Designing a minibinder against a class I cytochrome c

An arginine, long and positively charged, sits between a glutamate and an isoleucine in a loop of the target, a class I cytochrome c from Capnocytophaga canimorsus. The binder is a 64-residue miniprotein with two helices and a looping tail.

Target sequence: MKTVILFVIGILLISGCKNTQKSSNLDNKGIGPIKEVIIAERIDKTLVKQGEAIFKSKCTTCHHTDKDFVGPKMAQITEKRSPEWIMNMILNPEEMLQKDAIAQELLRDYNGVTMSNQHLTQEEARAILEFLRTL

Starting binder: SQFQELDREYDRRLERRERRLRASGLSRREQRRRFRRFERRELREYFRRLEQLRRENPGEPDAQ

In silico complex, binder last:
Amino acid sequence: MKTVILFVIGILLISGCKNTQKSSNLDNKGIGPIKEVIIAERIDKTLVKQGEAIFKSKCTTCHHTDKDFVGPKMAQITEKRSPEWIMNMILNPEEMLQKDAIAQELLRDYNGVTMSNQHLTQEEARAILEFLRTL
Amino acid sequence: SQFQELDREYDRRLERRERRLRASGLSRREQRRRFRRFERRELREYFRRLEQLRRENPGEPDAQ
Repeated sequence: MKTVILFVIGILLISGCKNTQKSSNLDNKGIGPIKEVIIAERIDKTLVKQGEAIFKSKCTTCHHTDKDFVGPKMAQITEKRSPEWIMNMILNPEEMLQKDAIAQELLRDYNGVTMSNQHLTQEEARAILEFLRTL
Repeated sequence: SQFQELDREYDRRLERRERRLRASGLSRREQRRRFRRFERRELREYFRRLEQLRRENPGEPDAQ
């Protein structure tokens, strides 16, 4: 005689930790004065020229366009970070490094070297962003 | 000026490419990908030619 055990295996499949770290870094807007950046489909050549000049004078001590250096390379950065995150990193680096998880990861990855505040205007940061869009 | 004509030529080339892509039957995503690739090539050429014009016309402001 086969005894049928009617114990329902109550597998409590509580949704485990839904770690959706799959959410793109593009969803993170960072922390700072920039809440939304409106990006036109076409690149603004005038803004690119301005942004390149500022990048060369203020950013190249730590950043190359095509290779890692003191800080991360800038090539394709606009595919990895939101426009708002990029501008807030430029305009508000201290708070970003204190509170933003992506910025903290980068700080660790680049030997704890902080990105200093360059005291740029929002217009100047927007110009740098347009230059970065060409990379 | 030659600077203004350079700007106009660049803009016309981008407009023409965009029109061709919209007529292509490609998805919007693929249209944007191809346009972005074309735009990057055109920008490199535009800045190369702009720098050449600056060298040939020292002291003249860009028309920007």

All structures and effects on binding described here are computed, and none is measured. Each candidate is made by editing the best design so far. The starting binder has no reliable placement on the target, so its residues have no assignable contacts.

The first candidate combines L14Q in helix 1 with R32N and Y46D in helix 2. Predicted binding is weaker, and the edits are dropped. The binder still finds no definite position, so contacts cannot explain the loss.

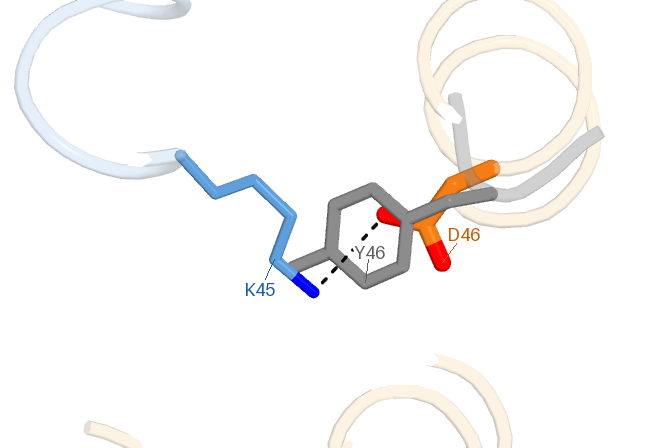
Binder edit Y46D with target Lys45; close-ups show the old side chain in gray, the new one in orange and target residues in blue. The close-ups each come from a single predicted structure, whose polar contacts are dashed; the text follows the consensus of the predictions, so the two can differ.

Next, E18L removes an acid from helix 1, while R32Y and L50S replace an arginine and a leucine in helix 2. The set is predicted to be neutral. Placement remains uncertain, and the starting binder stays.

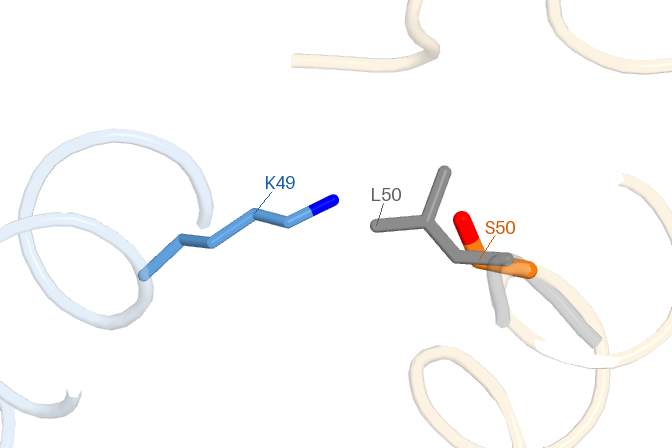
Binder edit L50S with target Lys49.

D7Y and L14M in helix 1 come with D62A in the tail, taking away two negative charges. Computed binding goes down, with no dependable interface to show why.

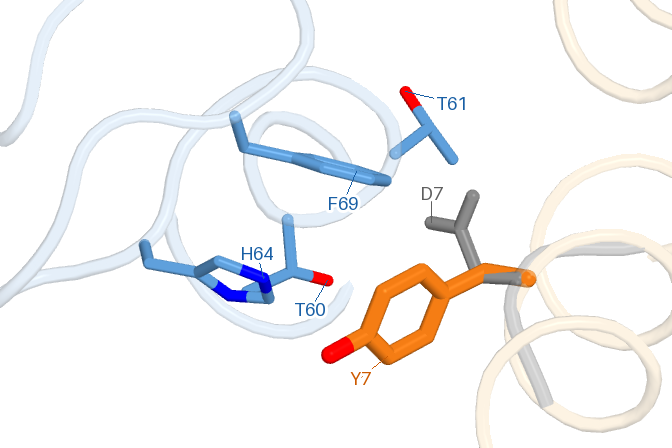
Binder edit D7Y with target Thr60, Thr61, His64 and Phe69, the old binder overlaid on the new pose.

E18W and R22H put rings on helix 1, and R36D reverses a charge on helix 2. The calculation disfavors this candidate and leaves its position unresolved.

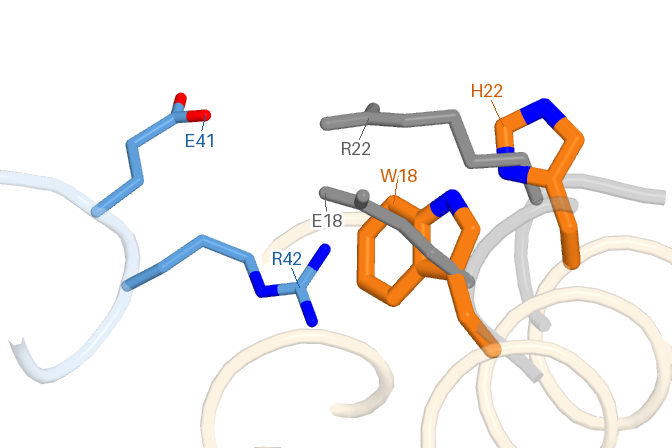
Binder edits E18W and R22H with target Glu41 and Arg42.

D7N, Y10E and D11T rework one face of helix 1, neutralizing two aspartates and exchanging a tyrosine for an acid. The modelled interaction gets weaker, again without a settled arrangement to interpret.

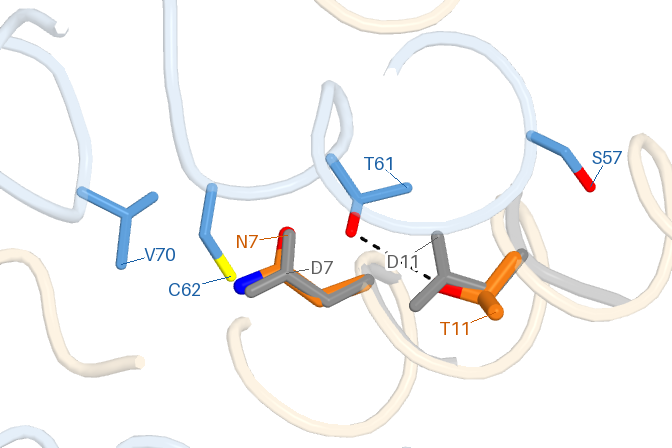
Binder edits D7N and D11T with target Ser57, Thr61, Cys62 and Val70, the old binder overlaid on the new pose.

In helix 2, F35W and L50W enlarge hydrophobic side chains, while F47D turns another into a short acid. Together they are predicted to be deleterious. Losing a hydrophobic ring may matter, but the geometry is too uncertain to tell.

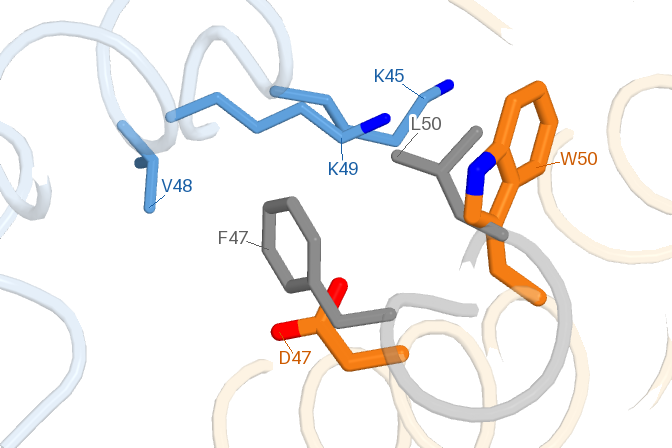
Binder edits F47D and L50W with target Lys45, Val48 and Lys49.

Y10H changes a ring in helix 1, R40S trims an arginine in helix 2, and D62W adds bulk to the tail. Predicted binding is weaker than for the starting binder, and no clear docking site emerges.

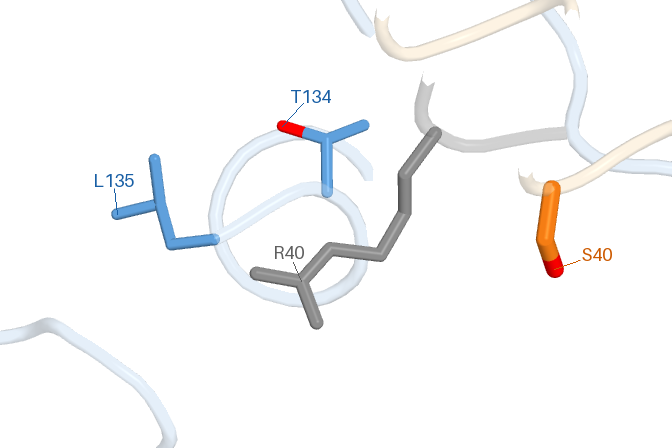
Binder edit R40S with target Thr134 and Leu135.

Another candidate pairs D11W in helix 1 with the tail edits D62E and Q64Y. It is disfavored by the calculation. Despite the added aromatic surface, the binder remains poorly located.

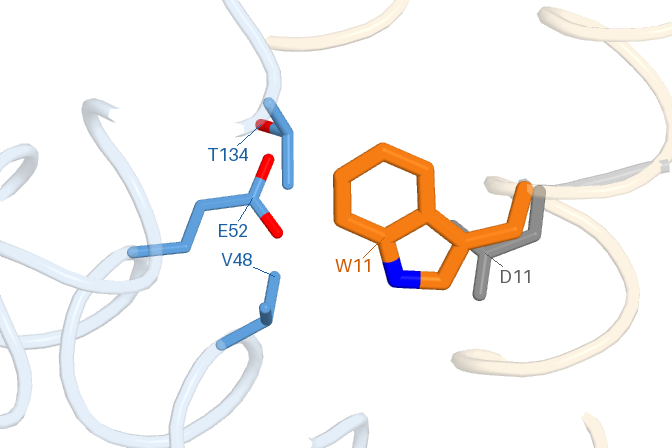
Binder edit D11W with target Val48, Glu52 and Thr134, the old binder overlaid on the new pose.

E15F replaces an acid in helix 1, alongside R36K and Y46D in helix 2. Computed binding is essentially unchanged. No trustworthy contacts appear, and the edits are not kept.

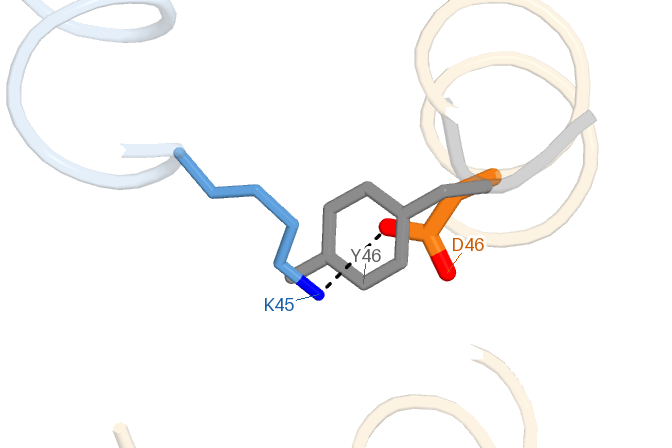
Binder edit Y46D with target Lys45.

F47L shrinks one hydrophobic residue of helix 2, and L50R makes another positively charged. The modelled interaction gets weaker, and the placement is still ambiguous. The starting binder remains the best design so far.

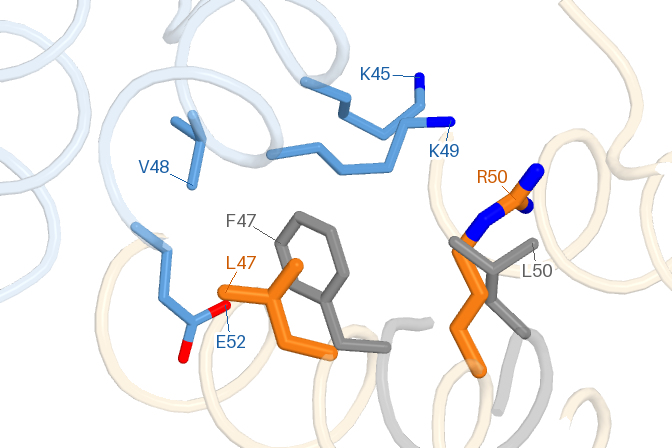
Binder edits F47L and L50R with target Lys45, Val48, Lys49 and Glu52.

E15D shortens an acid in helix 1, and R54E reverses a charge near the end of helix 2. Predicted binding is much stronger, and the binder now takes a well-defined position. Its Asp15 forms a salt bridge, a close pairing of opposite charges, with target Arg42, while its Glu54 pairs with target Lys49. The reversal plausibly turns repulsion into attraction, although the two contributions cannot be separated. Both edits are carried forward.

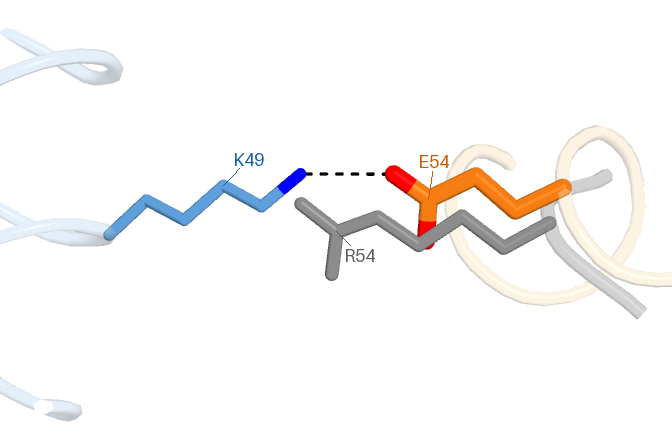
Binder edit R54E with target Lys49.

On this background come L14E in helix 1 and R36L and F38W in helix 2. Beforehand, binder Leu14 rests against target Arg42. Binder Arg36 hydrogen-bonds to the backbone of target Glu41 and leans on target Ile43, but lies near the positive charge of target Arg133. Binder Phe38 has no lasting contact with the target.

Computed binding goes up sharply, and all three edits are kept. Binder Glu14 still lies against target Arg42 and adds a salt bridge to it, as glutamate offers both a short hydrocarbon stretch and a charged tip. Binder Leu36 only grazes target Ile43 and Arg133, and binder Trp38 gains no stable partner. Elsewhere, binder Arg32 and Phe35 settle against target Glu41, and binder Arg40 hydrogen-bonds to target Thr78. Added attraction and relieved repulsion are a likely joint explanation.

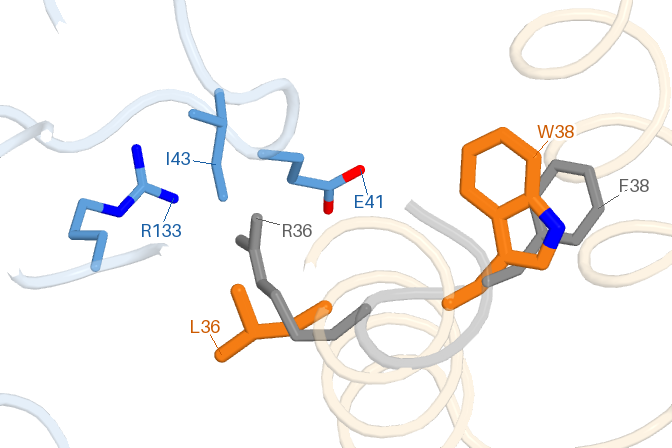
Binder edits R36L and F38W with target Glu41, Ile43 and Arg133.

E18Q, E51D and E60D alter glutamates in helix 1, helix 2 and the tail. Binder Glu18 forms a salt bridge with target Arg42 but sits near the like-charged target Glu41. Binder Glu51 is similarly close to target Glu52, while binder Glu60 has no regular partner. The combination is predicted to be neutral and is set aside. Binder Gln18 hydrogen-bonds to target Glu41 and Arg42 and rests on the latter, binder Arg22 gains a salt bridge to target Glu41, and neither new aspartate holds a contact. The lost attraction at position 18 may offset these gains.

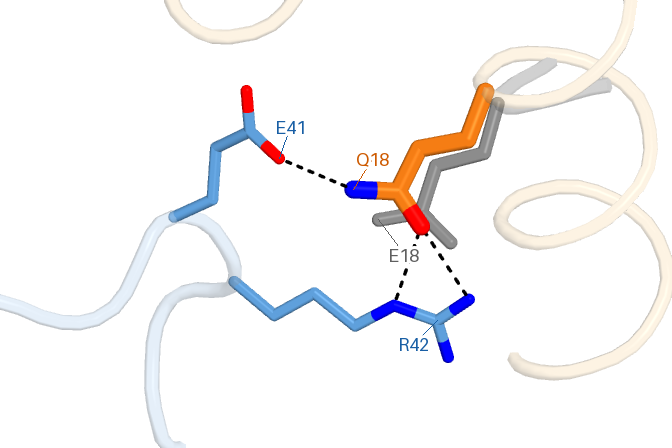
Binder edit E18Q with target Glu41 and Arg42.

E18Q next accompanies E9D, also in helix 1. Binder Glu18 starts beside target Glu41 and Arg42, whereas binder Glu9 has no persistent contact. The modelled interaction holds about level, so neither edit is adopted. Binder Asp9 stays unengaged, and Gln18 again hydrogen-bonds to both target residues. Giving up an attraction along with a repulsion looks like an even trade.

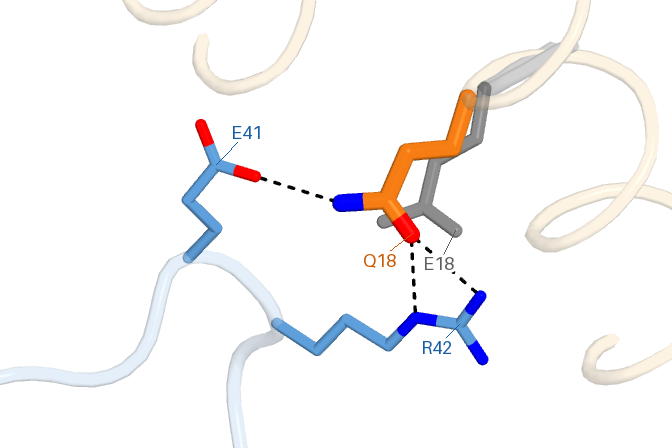
Binder edit E18Q beside target Glu41 and Arg42.

E18Q and E51D are then tested as a pair, changing the acids near target Glu41 and Glu52. Predicted binding is about the same, and the best design so far stands. The glutamine's hydrogen bonds recur, and binder Asp51 has no consistent contact. Comparison with the candidate that also carries E60D suggests that this tail edit does little.

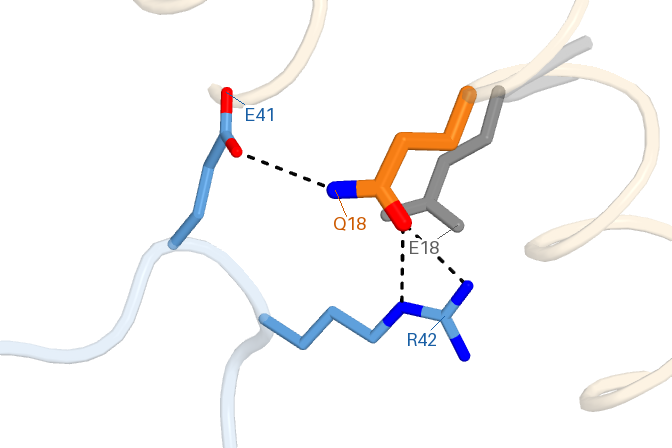
Target Glu41 and Arg42 around binder edit E18Q.

D11Q and E18F in helix 1 are joined by E39I in helix 2. Binder Asp11 and Glu18 form salt bridges with target Lys45 and Arg42, respectively. Binder Glu39 lies against target Arg42 and Ile43 and hydrogen-bonds to the isoleucine's backbone. Computed binding goes down steeply, and the binder loses its defined position. Removing three acids that face a basic patch is the probable cause, though no single edit can be blamed.

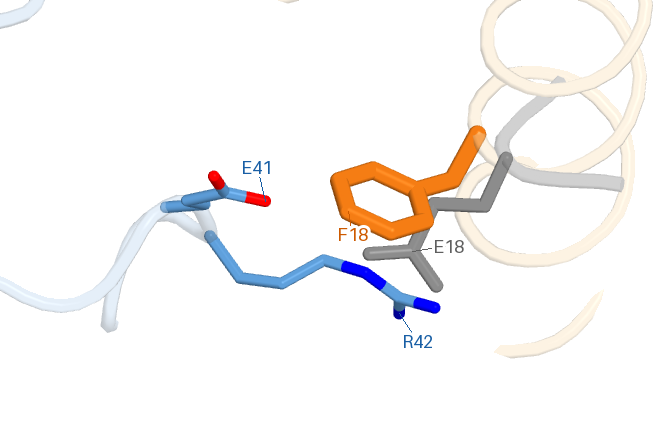
Binder edit E18F with target Glu41 and Arg42.

D11Y, R32H and E54A span both helices. Binder Asp11 pairs with target Lys45, binder Arg32 rests on target Glu41, and binder Glu54 pairs with target Lys49. The calculation strongly disfavors this candidate and can no longer place it reliably. The lost salt bridges to the lysines are a likely reason, although the histidine may contribute.

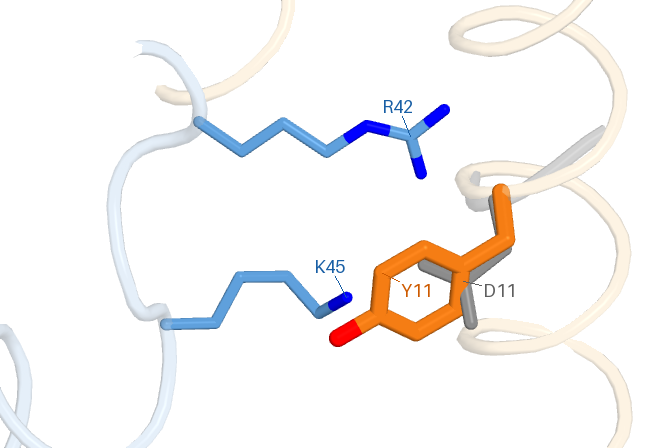
Binder edit D11Y with target Arg42 and Lys45, the variant overlaid on the earlier design's pose.

Y10F, L50R and D62N alter helix 1, helix 2 and the tail. Binder Tyr10 lies along target Lys45, while binder Leu50 touches target Lys49 and binder Asp62 forms a salt bridge with it. Predicted binding is weaker, and the edits are discarded. Binder Phe10 preserves the ring's contact, but Arg50 brings a positive charge beside target Lys49, and binder Asn62 lets go. Binder Leu36 gains packing against target Ile43, yet binder Asp7 loses its salt bridge to target Lys45 and binder Arg40 leaves target Leu135. A poorer charge match around target Lys49 probably contributes to the decline.

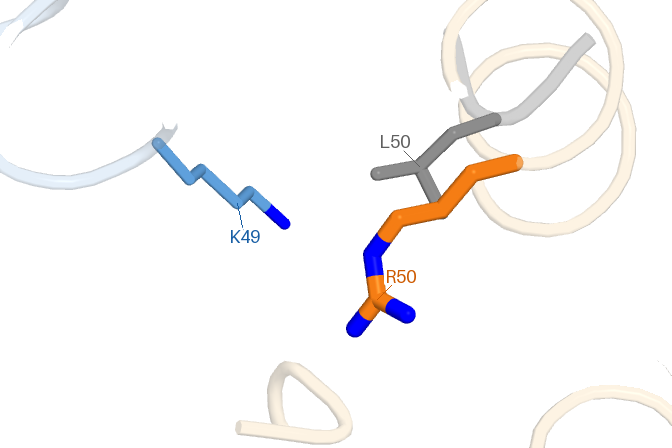
Binder edit L50R with target Lys49.

R37E and E39S in helix 2 come with E60D in the tail. Binder Arg37 and Glu60 have no lasting contacts, while binder Glu39 touches target Arg42 and Ile43 and hydrogen-bonds to the latter's backbone. The modelled interaction gets stronger, and the three edits are kept. The contacts do not explain why: binder Glu37 lies near the like-charged target Glu79, binder Ser39 only brushes target Ile43, and binder Asp60 stays unengaged. The hydrogen bond from position 39 appears dispensable, at least in this combination.

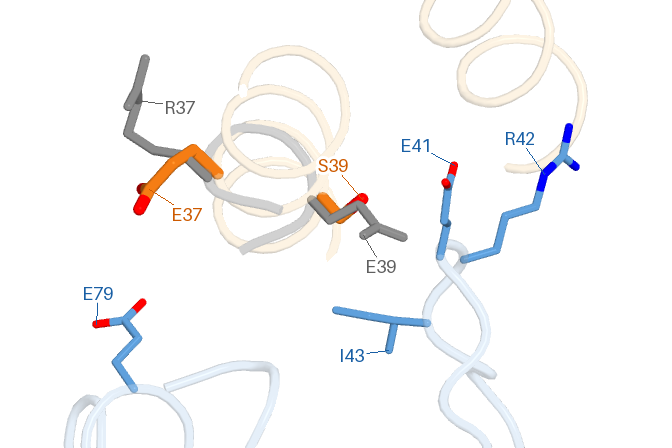
Binder edits E39S and R37E with target Glu41, Arg42, Ile43 and Glu79.

This candidate is the best overall, carrying L14E, E15D, R36L, R37E, F38W, E39S, R54E and E60D. Its predicted binding is much stronger than that of the starting binder, and its interface is modelled with confidence.

Final binder: SQFQELDREYDRREDRRERRLRASGLSRREQRRRFLEWSRRELREYFRRLEQLERENPGDPDAQ

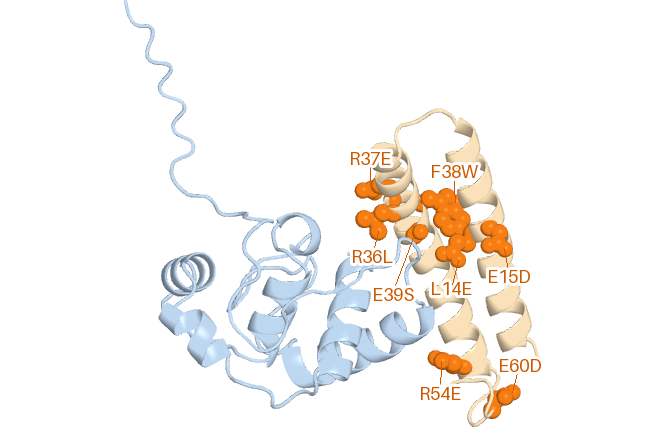
The whole final complex, with the target in pale blue, the binder in pale orange and side chains that differ from the start as orange spheres.

Against this target, the predictions favor acids facing Arg42, Lys45 and Lys49. Binder Glu14, Asp15 and Glu18 pair with target Arg42, binder Asp7 and Asp11 with target Lys45, and binder Glu54 with target Lys49, which also hydrogen-bonds to the backbone of the binder's tail. Glutamine serves about as well as glutamate at binder position 18.

The favored design supports these charges with aromatic and aliphatic side chains, which suit the hydrocarbon stems of lysine and arginine as well as target Ile43 and Val48. Binder Tyr10, Leu43, Tyr46 and Phe47 lie against target Lys45, binder Phe47 and Leu50 against target Lys49, binder Phe35 against target Glu41 and Arg42, and binder Leu36 against target Ile43. Positive charge has a place where the target is acidic: binder Arg28 pairs with target Glu41, and binder Arg40 pairs with target Glu79 while reaching target Arg133, Thr134 and Leu135.

The predictions argue against arginine at binder positions 50 and 54, near target Lys49, or at 36, near target Arg133, and against stripping several acids from the interface at once. Because the edits come in groups, these preferences are firmer as a pattern than at any one position: acids opposite the target's basic side chains, with hydrophobic packing alongside them.